The target was a DUF928 domain-containing protein.

Target sequence: MRRAITALCVPALALALAPSASARISEIGFSSSSATPACPSSPCLAVSRTSGYQAKTSTSRGPDTIPRDGRIVAWSITLGKPNKKQTTFFNTNEGGPASAQITILRPRKKLFYQVMAVSPVVQLQSYFGQTTQFPLDTTIPVKKGWVVALTVPTWAPALAIGFSNSTSWRASRQKKQCNNTTQQTAQQRVGQNTQYFCLYKTARLTFTATLISTP

Starting minibinder: MALIRNIRSENEVAAVVVFEDGSYEIFLLKKGYIGKKYIESLSEYDEELRKKAKELIEEMRKELSQ

Folding the sequences together gives this model.
């Protein structure tokens, strides 16, 4: 049995203009000049010793969900300006000087999320009262459906309040310990897989991540 | 496929994208400003950034051709 191979001559003169590739830049999360974090107002609220992501707003389910495959190139944070007494309180009781990073989470079942990547930790005190962008020296590869979290090994005055009950964020604190800020629950290592059971309403985490995606 | 890397100068940070065909895009990353820029337009903004971007683009093209 012989297999006949028919070779077709393809004309070498076919001129086809391929569409130019184009990148898309997008912001994930929340930064607004009109919605400032609570500090120094009373109550002055901080994210402390946990990892958190915005679960819902009145207009969006999954506002911190990554919409497309790509790379995170920067993140930003909008910080309140706690006064000296407030700062001393948090430094003493919430793990030391203010600091944060972003971490990239992969959804698992039952609100478990696995840390896929981490940014460097930033010391925040010199940025109080500002919106500051932190470009990443090494960009982070991400996939559609993953989540950007704010990971706070100490404390960060990055909560805007006064939203409706349809606005909520989740944290990696232990079940039944959702109000316990003395326990370290920040998920800072790749591979950590933890349940984000704790749900907090009427507040937004004031951070963003900048995504570049290619077709 | 594309490579995506950041560069910085004293005053600016940019993300550089290089595609397999050697074409590129540059996004300026600044507080409250994000946009597209091309290498020839950077000389009016930031000559240090322009030089670094040109070098990085060539390096990234080489990586994509391997």
């Amino acid at each position: 049995m012989r297999r006949a191979i028919t070779a077709l001559c393809v004309p070498a003169l076919a001129l086809a203009l391929a569409p130019s590739a184009s990148a898309r830049i997008s912001e994930i999360g929340f930064s607004s000049s009109s919605a400032t974090p609570a500090c120094p107002s009373s109550p002055c609220l901080a994210v402390s010793r946990t990892s958190g992501y915005q679960a819902k707003t009145s207009t969006s389910r999954g506002p911190d969900t990554i919409p497309r495959d790509g790379r995170i190139v920067a993140w930003s944070i909008t910080l309140g300006k706690p006064n000296k007494k407030q700062t001393t309180f948090f430094n003493t009781n919430e793990g030391g000087p203010a600091s944060a990073q972003i971490t990239i989470l992969r959804p698992r079942k039952k609100l478990f999320y696995q840390v896929m990547a981490v940014s460097p930790v930033v010391q925040l005190q010199s940025y109080f009262g500002q919106t500051t962008q932190f470009p990443l020296d090494t960009t982070i590869p991400v996939k559609k459906g993953w989540v950007v979290a704010l990971t706070v090994p100490t404390w960060a005055p990055a909560l805007a309040i006064g939203f409706s009950n349809s606005t909520s964020w989740r944290a990696s604190r232990q079940k039944k310990q959702c109000n316990n800020t003395t326990q370290q629950t920040a998920q800072q290592r790749v591979g950590q897989n933890t349940q984000y059971f704790c749900l907090y309403k009427t507040a937004r985490l004031t951070f963003t991540a900048t995504l570049i995606s290619t077709p | 496929m594309a490579l995506i890397r950041n560069i910085r100068s004293e005053n600016e940070v940019a993300a550089v994208v290089v595609f397999e065909d050697g074409s590129y895009e540059i996004f300026l990353l600044k507080k409250g400003y994000i946009g597209k820029k091309y290498i020839e337009s950077l000389s009016e903004y930031d000559e240090e950034l322009r030089k670094k971007a040109k070098e990085l683009i060539e390096e990234m093209r080489k990586e994509l051709s391997q």

All structures and binding effects described here were computed, and none was tested by experiment.

## Variant 1

The swaps p.Lys30Pro and p.Ile34Lys left the modelled interaction essentially unchanged. Binder Pro30 rested against target Gln133, which the lysine had only grazed, while loop position 34 let go of target Ile25. The starting design remained the template, the running best on which new swaps were made.

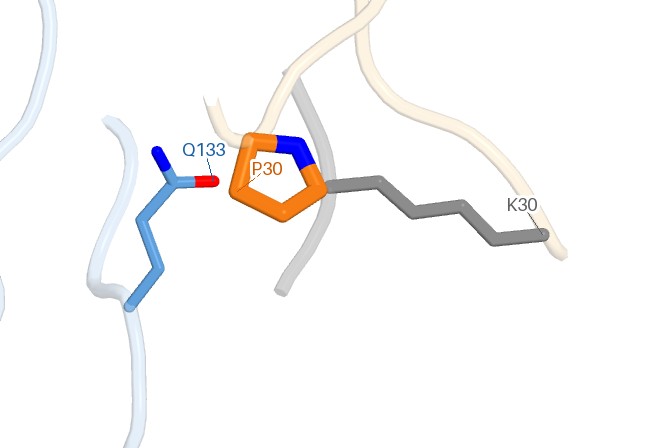
The p.Lys30Pro swap beside target Gln133, with the old side chain gray, the new one orange and the target blue. Dashes in these pictures mark polar contacts in a single prediction; a bond that most other predictions lack is treated as absent in the text.

## Variant 2

Together, p.Ile4Ala and p.Phe19Glu were predicted to destabilize the complex severely. Binder Ile4 had packed against target Arg71 and Ile212, and binder Phe19 against target Ala21, Ser22, Ala23 and Thr214. No reliable pose emerged, plausibly because shrinking one side chain and charging the other removed too much nonpolar surface.

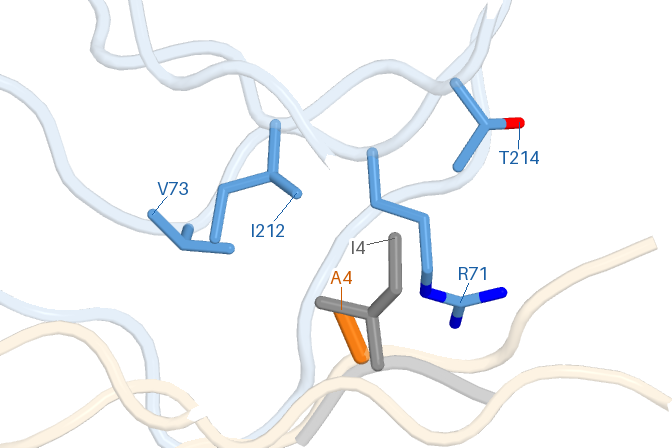
The p.Ile4Ala swap with target Arg71, Val73 and Ile212.

## Variant 3

With p.Ala15Met and p.Phe27Tyr, the modelled interaction got much weaker. Binder Met15 added target Ile212 to the alanine's contact with target Val73, and binder Tyr27 kept the phenylalanine's partners. However, binder Ile4 and Asn6 lost hydrogen bonds to target Thr139 and Val73, respectively. The extra bulk may have displaced the first strand.

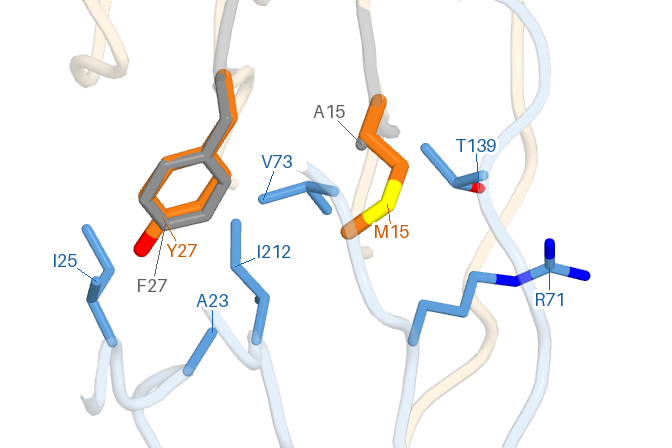
Swaps p.Phe27Tyr and p.Ala15Met near target Ile25, Val73 and Ile212, with the old binder overlaid on the new pose.

## Variant 4

Combining p.Asn6Phe and p.Ala15Phe proved far inferior by the score. Binder Asn6 had hydrogen-bonded to the backbone of target Val73 and Leu136. A phenyl ring cannot do that, and it lay against target Asp137 instead. Binder Phe15 touched more of the target than alanine had, but binder Ile4 again lost its backbone hydrogen bond.

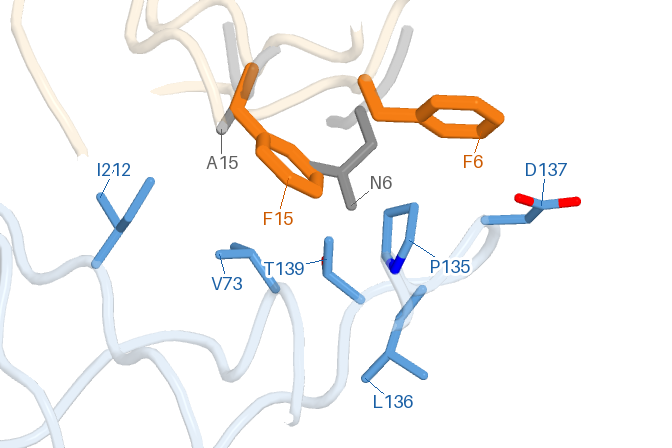
Swaps p.Asn6Phe and p.Ala15Phe with target Val73, Leu136 and Asp137.

## Variant 5

The pair p.Val13Leu and p.Leu29Pro sharply weakened the modelled interaction. Binder Val13 had touched target Pro135, and binder Leu29 target Val73, but the variant could not be placed confidently. Proline lacks a backbone NH and may have disrupted the third strand, though the larger leucine could also have interfered.

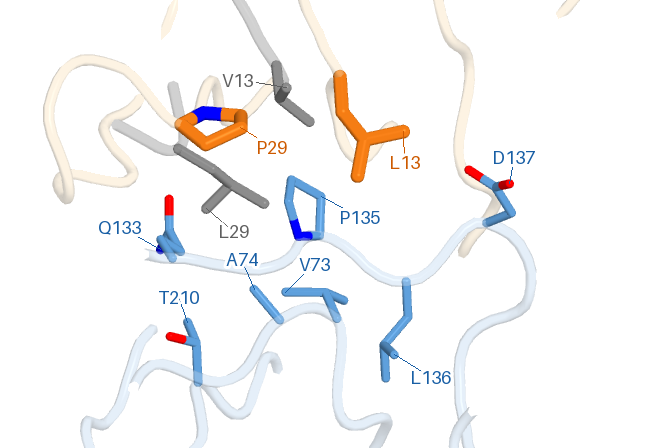
Swaps p.Leu29Pro and p.Val13Leu near target Val73 and Pro135.

## Variant 6

Introducing p.Asn6Glu, p.Lys30Thr and p.Ile34Lys was predicted to destabilize the complex greatly. Binder Glu6 touched target Thr139 but lost the asparagine's hydrogen bonds, while binder Lys34 gained a salt bridge to target Glu27. Since variant 1 had tolerated that lysine and a change at position 30, the glutamate was the likeliest culprit.

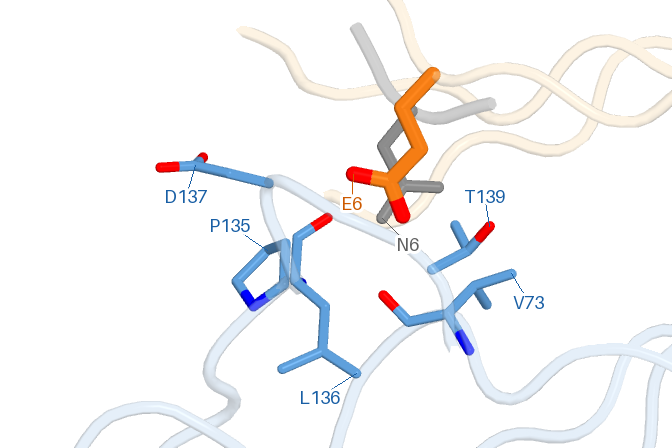
The p.Asn6Glu swap with target Val73, Leu136 and Thr139.

## Variant 7

After p.Ala15Lys and p.Val17Ala, the design was far inferior by the score and had no dependable pose. The original residues had met target Val73 and Ala23, respectively, a nonpolar surface probably ill suited to gaining a charge or losing packing.

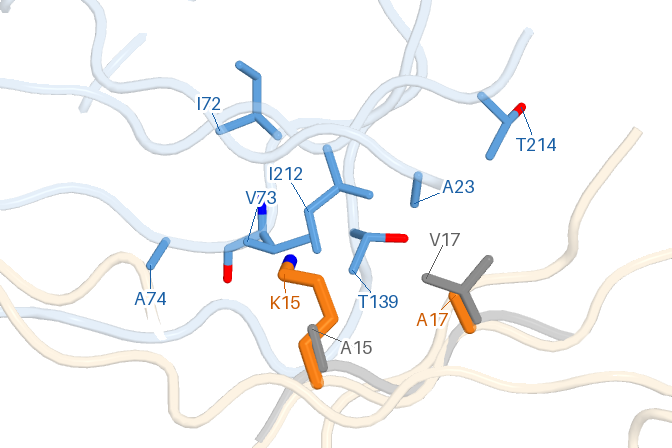
Swaps p.Ala15Lys and p.Val17Ala, overlaid on the template's pose, near target Ala23 and Val73.

## Variant 8

With p.Ile7Val and p.Tyr38Lys, the modelled interaction got stronger, and both swaps entered the template. Neither position touched the target consistently before or after, so the contacts did not explain the gain.

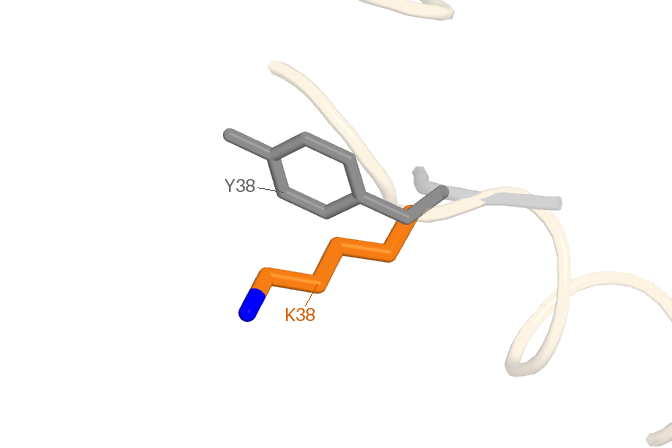
The p.Tyr38Lys swap, with no target residue close enough to draw.

## Variant 9

The swaps p.Arg5Tyr and p.Ala53Val made little difference to the score and were not kept. Binder position 5 still only brushed target Thr139, and helix position 53 stayed out of the interface. A new contact between binder Tyr33 and target Ile25 brought no evident benefit.

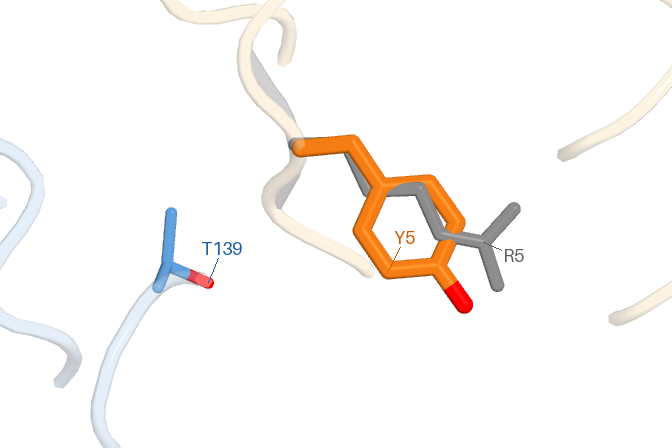
The p.Arg5Tyr swap beside target Thr139.

## Variant 10

Pairing p.Ile4Asp with p.Phe27Ser was predicted to be heavily destabilizing, and the pose became uncertain. Both original residues had packed against target Ile212, with binder Phe27 also covering target Ala23 and Ile25. Short polar side chains presumably could not shield this hydrophobic patch from water.

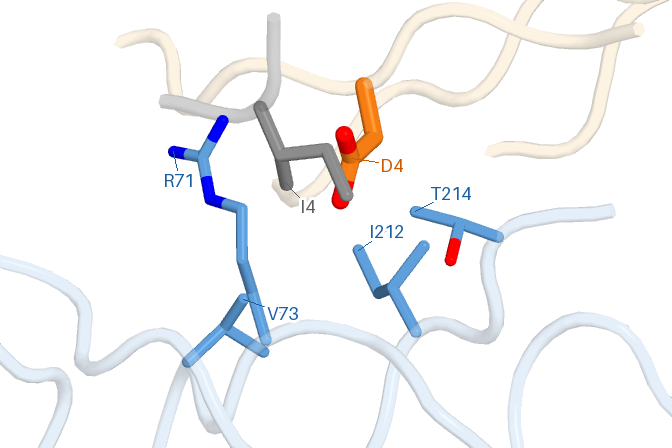
The p.Ile4Asp swap with target Arg71 and Ile212.

## Variant 11

A variant carrying p.Ala15Ile, p.Val17Ala and p.Phe27Tyr was far inferior by the score. It altered the residues facing target Ala23, Ile25, Val73 and Ile212, and yielded no convincing pose. The replacements were largely hydrophobic, suggesting that shape mattered as well as greasiness.

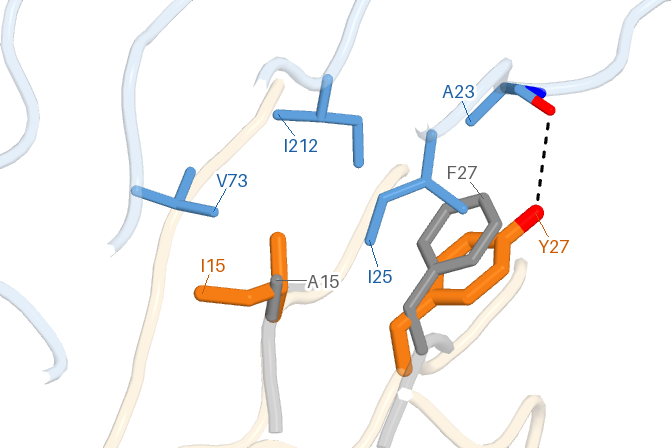
Swaps p.Phe27Tyr and p.Ala15Ile with target Ala23, Ile25, Val73 and Ile212.

## Variant 12

Together, p.Leu29Lys and p.Lys36Phe were predicted to stabilize the complex, and both joined the template. Binder Lys36 had only skimmed target Ser22, whereas the phenylalanine settled against target Ile25, Val73, Ala74 and Gln133. Binder position 29 moved from target Val73 to Gln133 and Pro135.

The binder's loop engaged further: its Ile34 packed against target Thr132 and Gln133, and its Gly35 made a backbone hydrogen bond to the latter. The ring may have anchored the loop on nonpolar surface vacated by the leucine, although neither swap was tried alone.

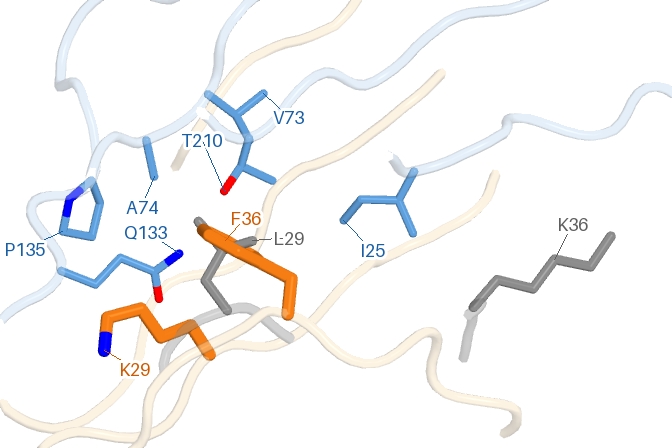
Swaps p.Lys36Phe and p.Leu29Lys near target Ile25, Val73 and Gln133, with the old binder overlaid on the new pose.

## Variant 13

With p.Arg5Lys, p.Glu25Arg and p.Phe36Ile, the modelled interaction became far weaker, leaving no trustworthy pose. Binder Glu25 had hydrogen-bonded to target Ser22 and the backbone of target Ala23. Replacing that acceptor with a long, positive donor could have hurt, as could removing the ring at binder position 36.

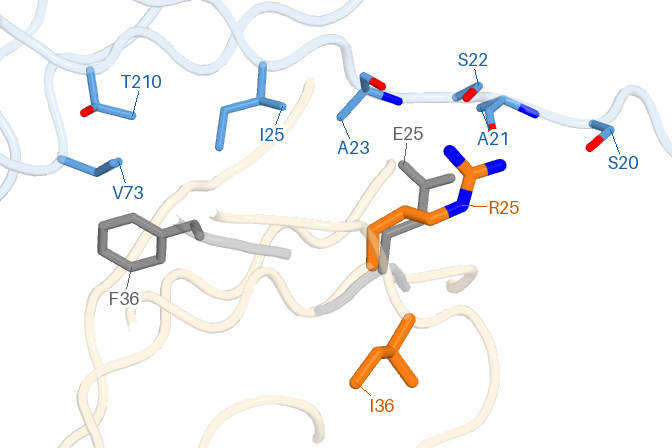
Swaps p.Phe36Ile and p.Glu25Arg, overlaid on the template's pose, near target Ser22, Ala23 and Ile25.

## Variant 14

The combination of p.Ile34Leu and p.Phe36Met was far inferior by the score. Binder Met36 retained only target Val73 among the ring's partners, and binder Leu34 lost the isoleucine's contact with target Thr132. A flexible chain apparently substituted poorly for a broad aromatic face, though the leucine may have contributed.

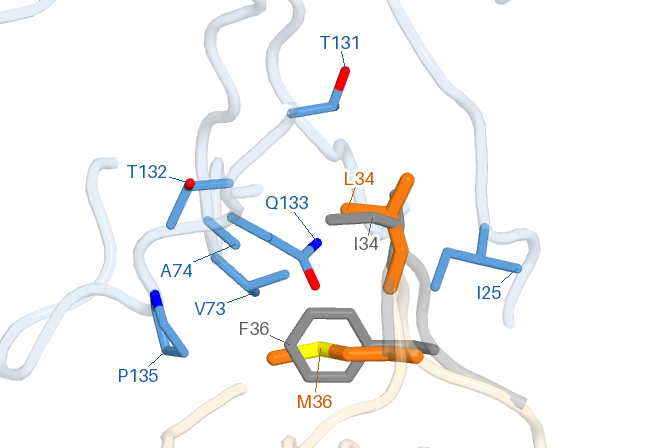
Swaps p.Phe36Met and p.Ile34Leu with target Val73, Thr132 and Gln133.

## Variant 15

For p.Ile4Gln, p.Arg8Tyr and p.Phe19Ser, the prediction was severe destabilization with no clear pose. Two hydrophobic binder residues became polar, and position 8 lost the charge that had paired with target Asp137. Any of these could have been responsible.

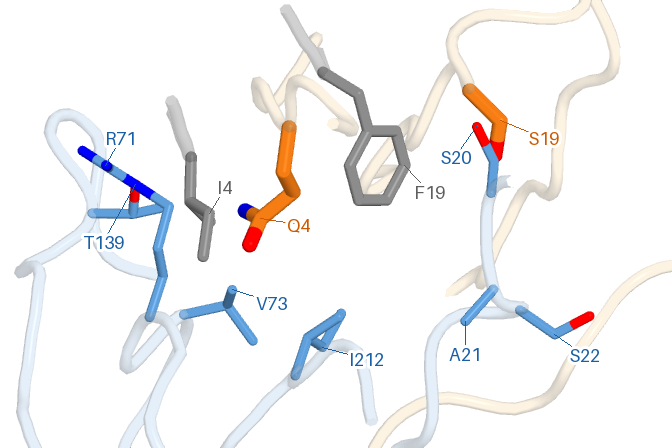
Swaps p.Ile4Gln and p.Phe19Ser near target Ala21, Arg71 and Ile212.

## Variant 16

The swaps p.Asn6Trp and p.Phe27Tyr greatly weakened the modelled interaction and left the binder's placement unresolved. Bulky tryptophan probably could not reproduce the asparagine's bonds to the target backbone. Binder Tyr27, which brought a hydroxyl to a nonpolar patch, again accompanied a loss without being isolated.

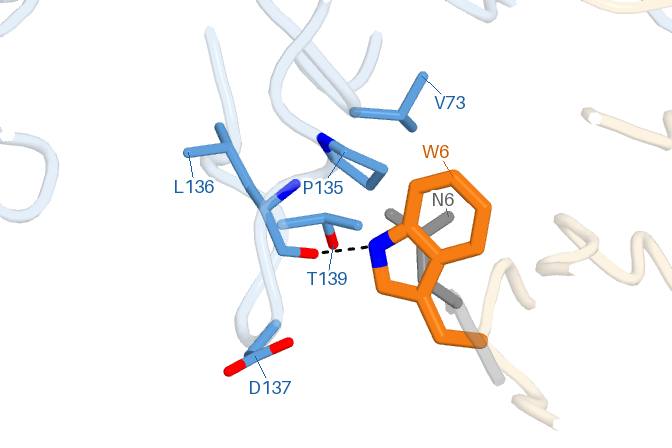
The p.Asn6Trp swap with target Val73 and Leu136.

## Variant 17

A variant with p.Gly32Pro, p.Tyr45Leu and p.Ala53Val was superior by the score and became the template. None of these positions made lasting target contact before or after. Elsewhere, binder Lys29 gained a hydrogen bond to target Gln133, while binder Ile34 released target Thr131. Proline may have stiffened the loop, but no single swap could be credited.

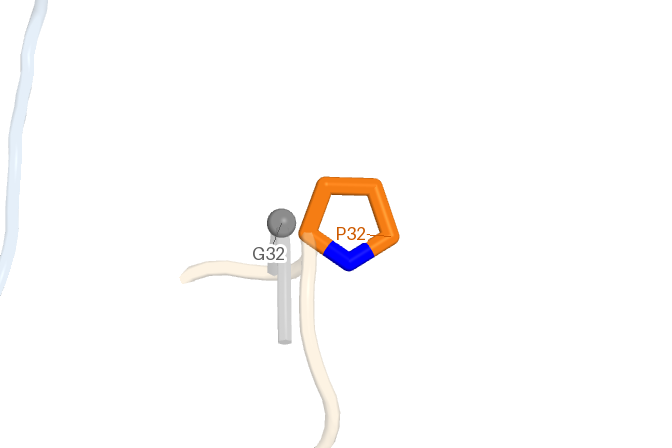
The p.Gly32Pro swap, with no target residue near enough to show.

## Variant 18

Introducing p.Ile4Gln, p.Phe19Leu and p.Ile34Asn made the modelled interaction much weaker. Binder Gln4 gained a backbone hydrogen bond to target Arg71 but lost target Ile212. Binder Leu19 kept only target Thr214, and binder Asn34 scarcely reached the target. The lost packing seemingly outweighed the new bond.

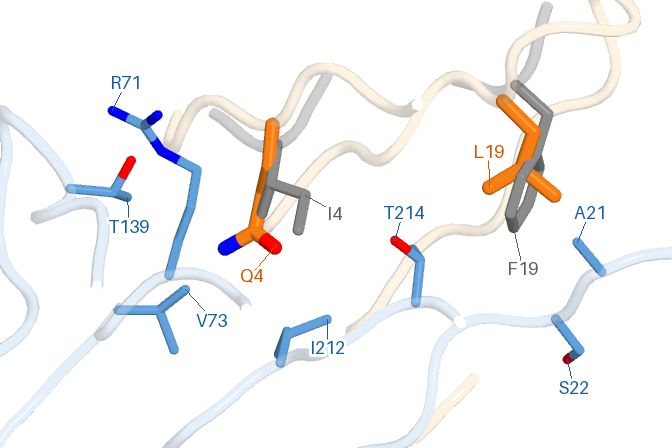
Swaps p.Ile4Gln and p.Phe19Leu with target Arg71, Ile212 and Thr214.

## What the predictions favored

Variant 17 was the overall best, far superior to the start by the score and with a confidently predicted interface. It carried p.Ile7Val, p.Leu29Lys, p.Gly32Pro, p.Lys36Phe, p.Tyr38Lys, p.Tyr45Leu and p.Ala53Val.

Final sequence: MALIRNVRSENEVAAVVVFEDGSYEIFLKKKPYIGFKKIESLSELDEELRKKVKELIEEMRKELSQ

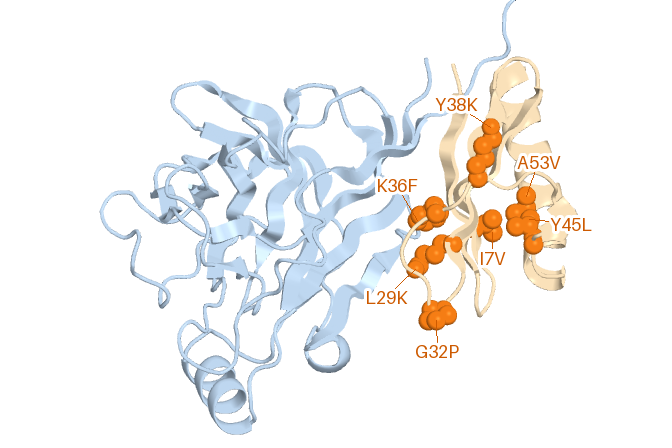
The final complex, with the target pale blue, the binder pale orange and the changed side chains as orange spheres.

The predictions favored well-fitted hydrophobic side chains over target Ala23, Ile25, Val73 and Ile212. The binder supplied these through branched Ile4 and Val17 and aromatic Phe19, Phe27 and Phe36, while its Val13 covered target Pro135.

Around that core, they favored specific polar partners: a small amide at binder position 6 for the target backbone, a positive charge at position 8 for target Asp137, and an acceptor at position 25 for target Ser22. Binder Lys29, Ile34 and Gly35 gathered around target Gln133.

Because the swaps came in groups, the warnings remained inferences. The predictions argued against enlarging binder Ala15, replacing its Asn6, shrinking its core side chains or making them polar, putting proline at position 29, and giving up the aromatic ring at position 36.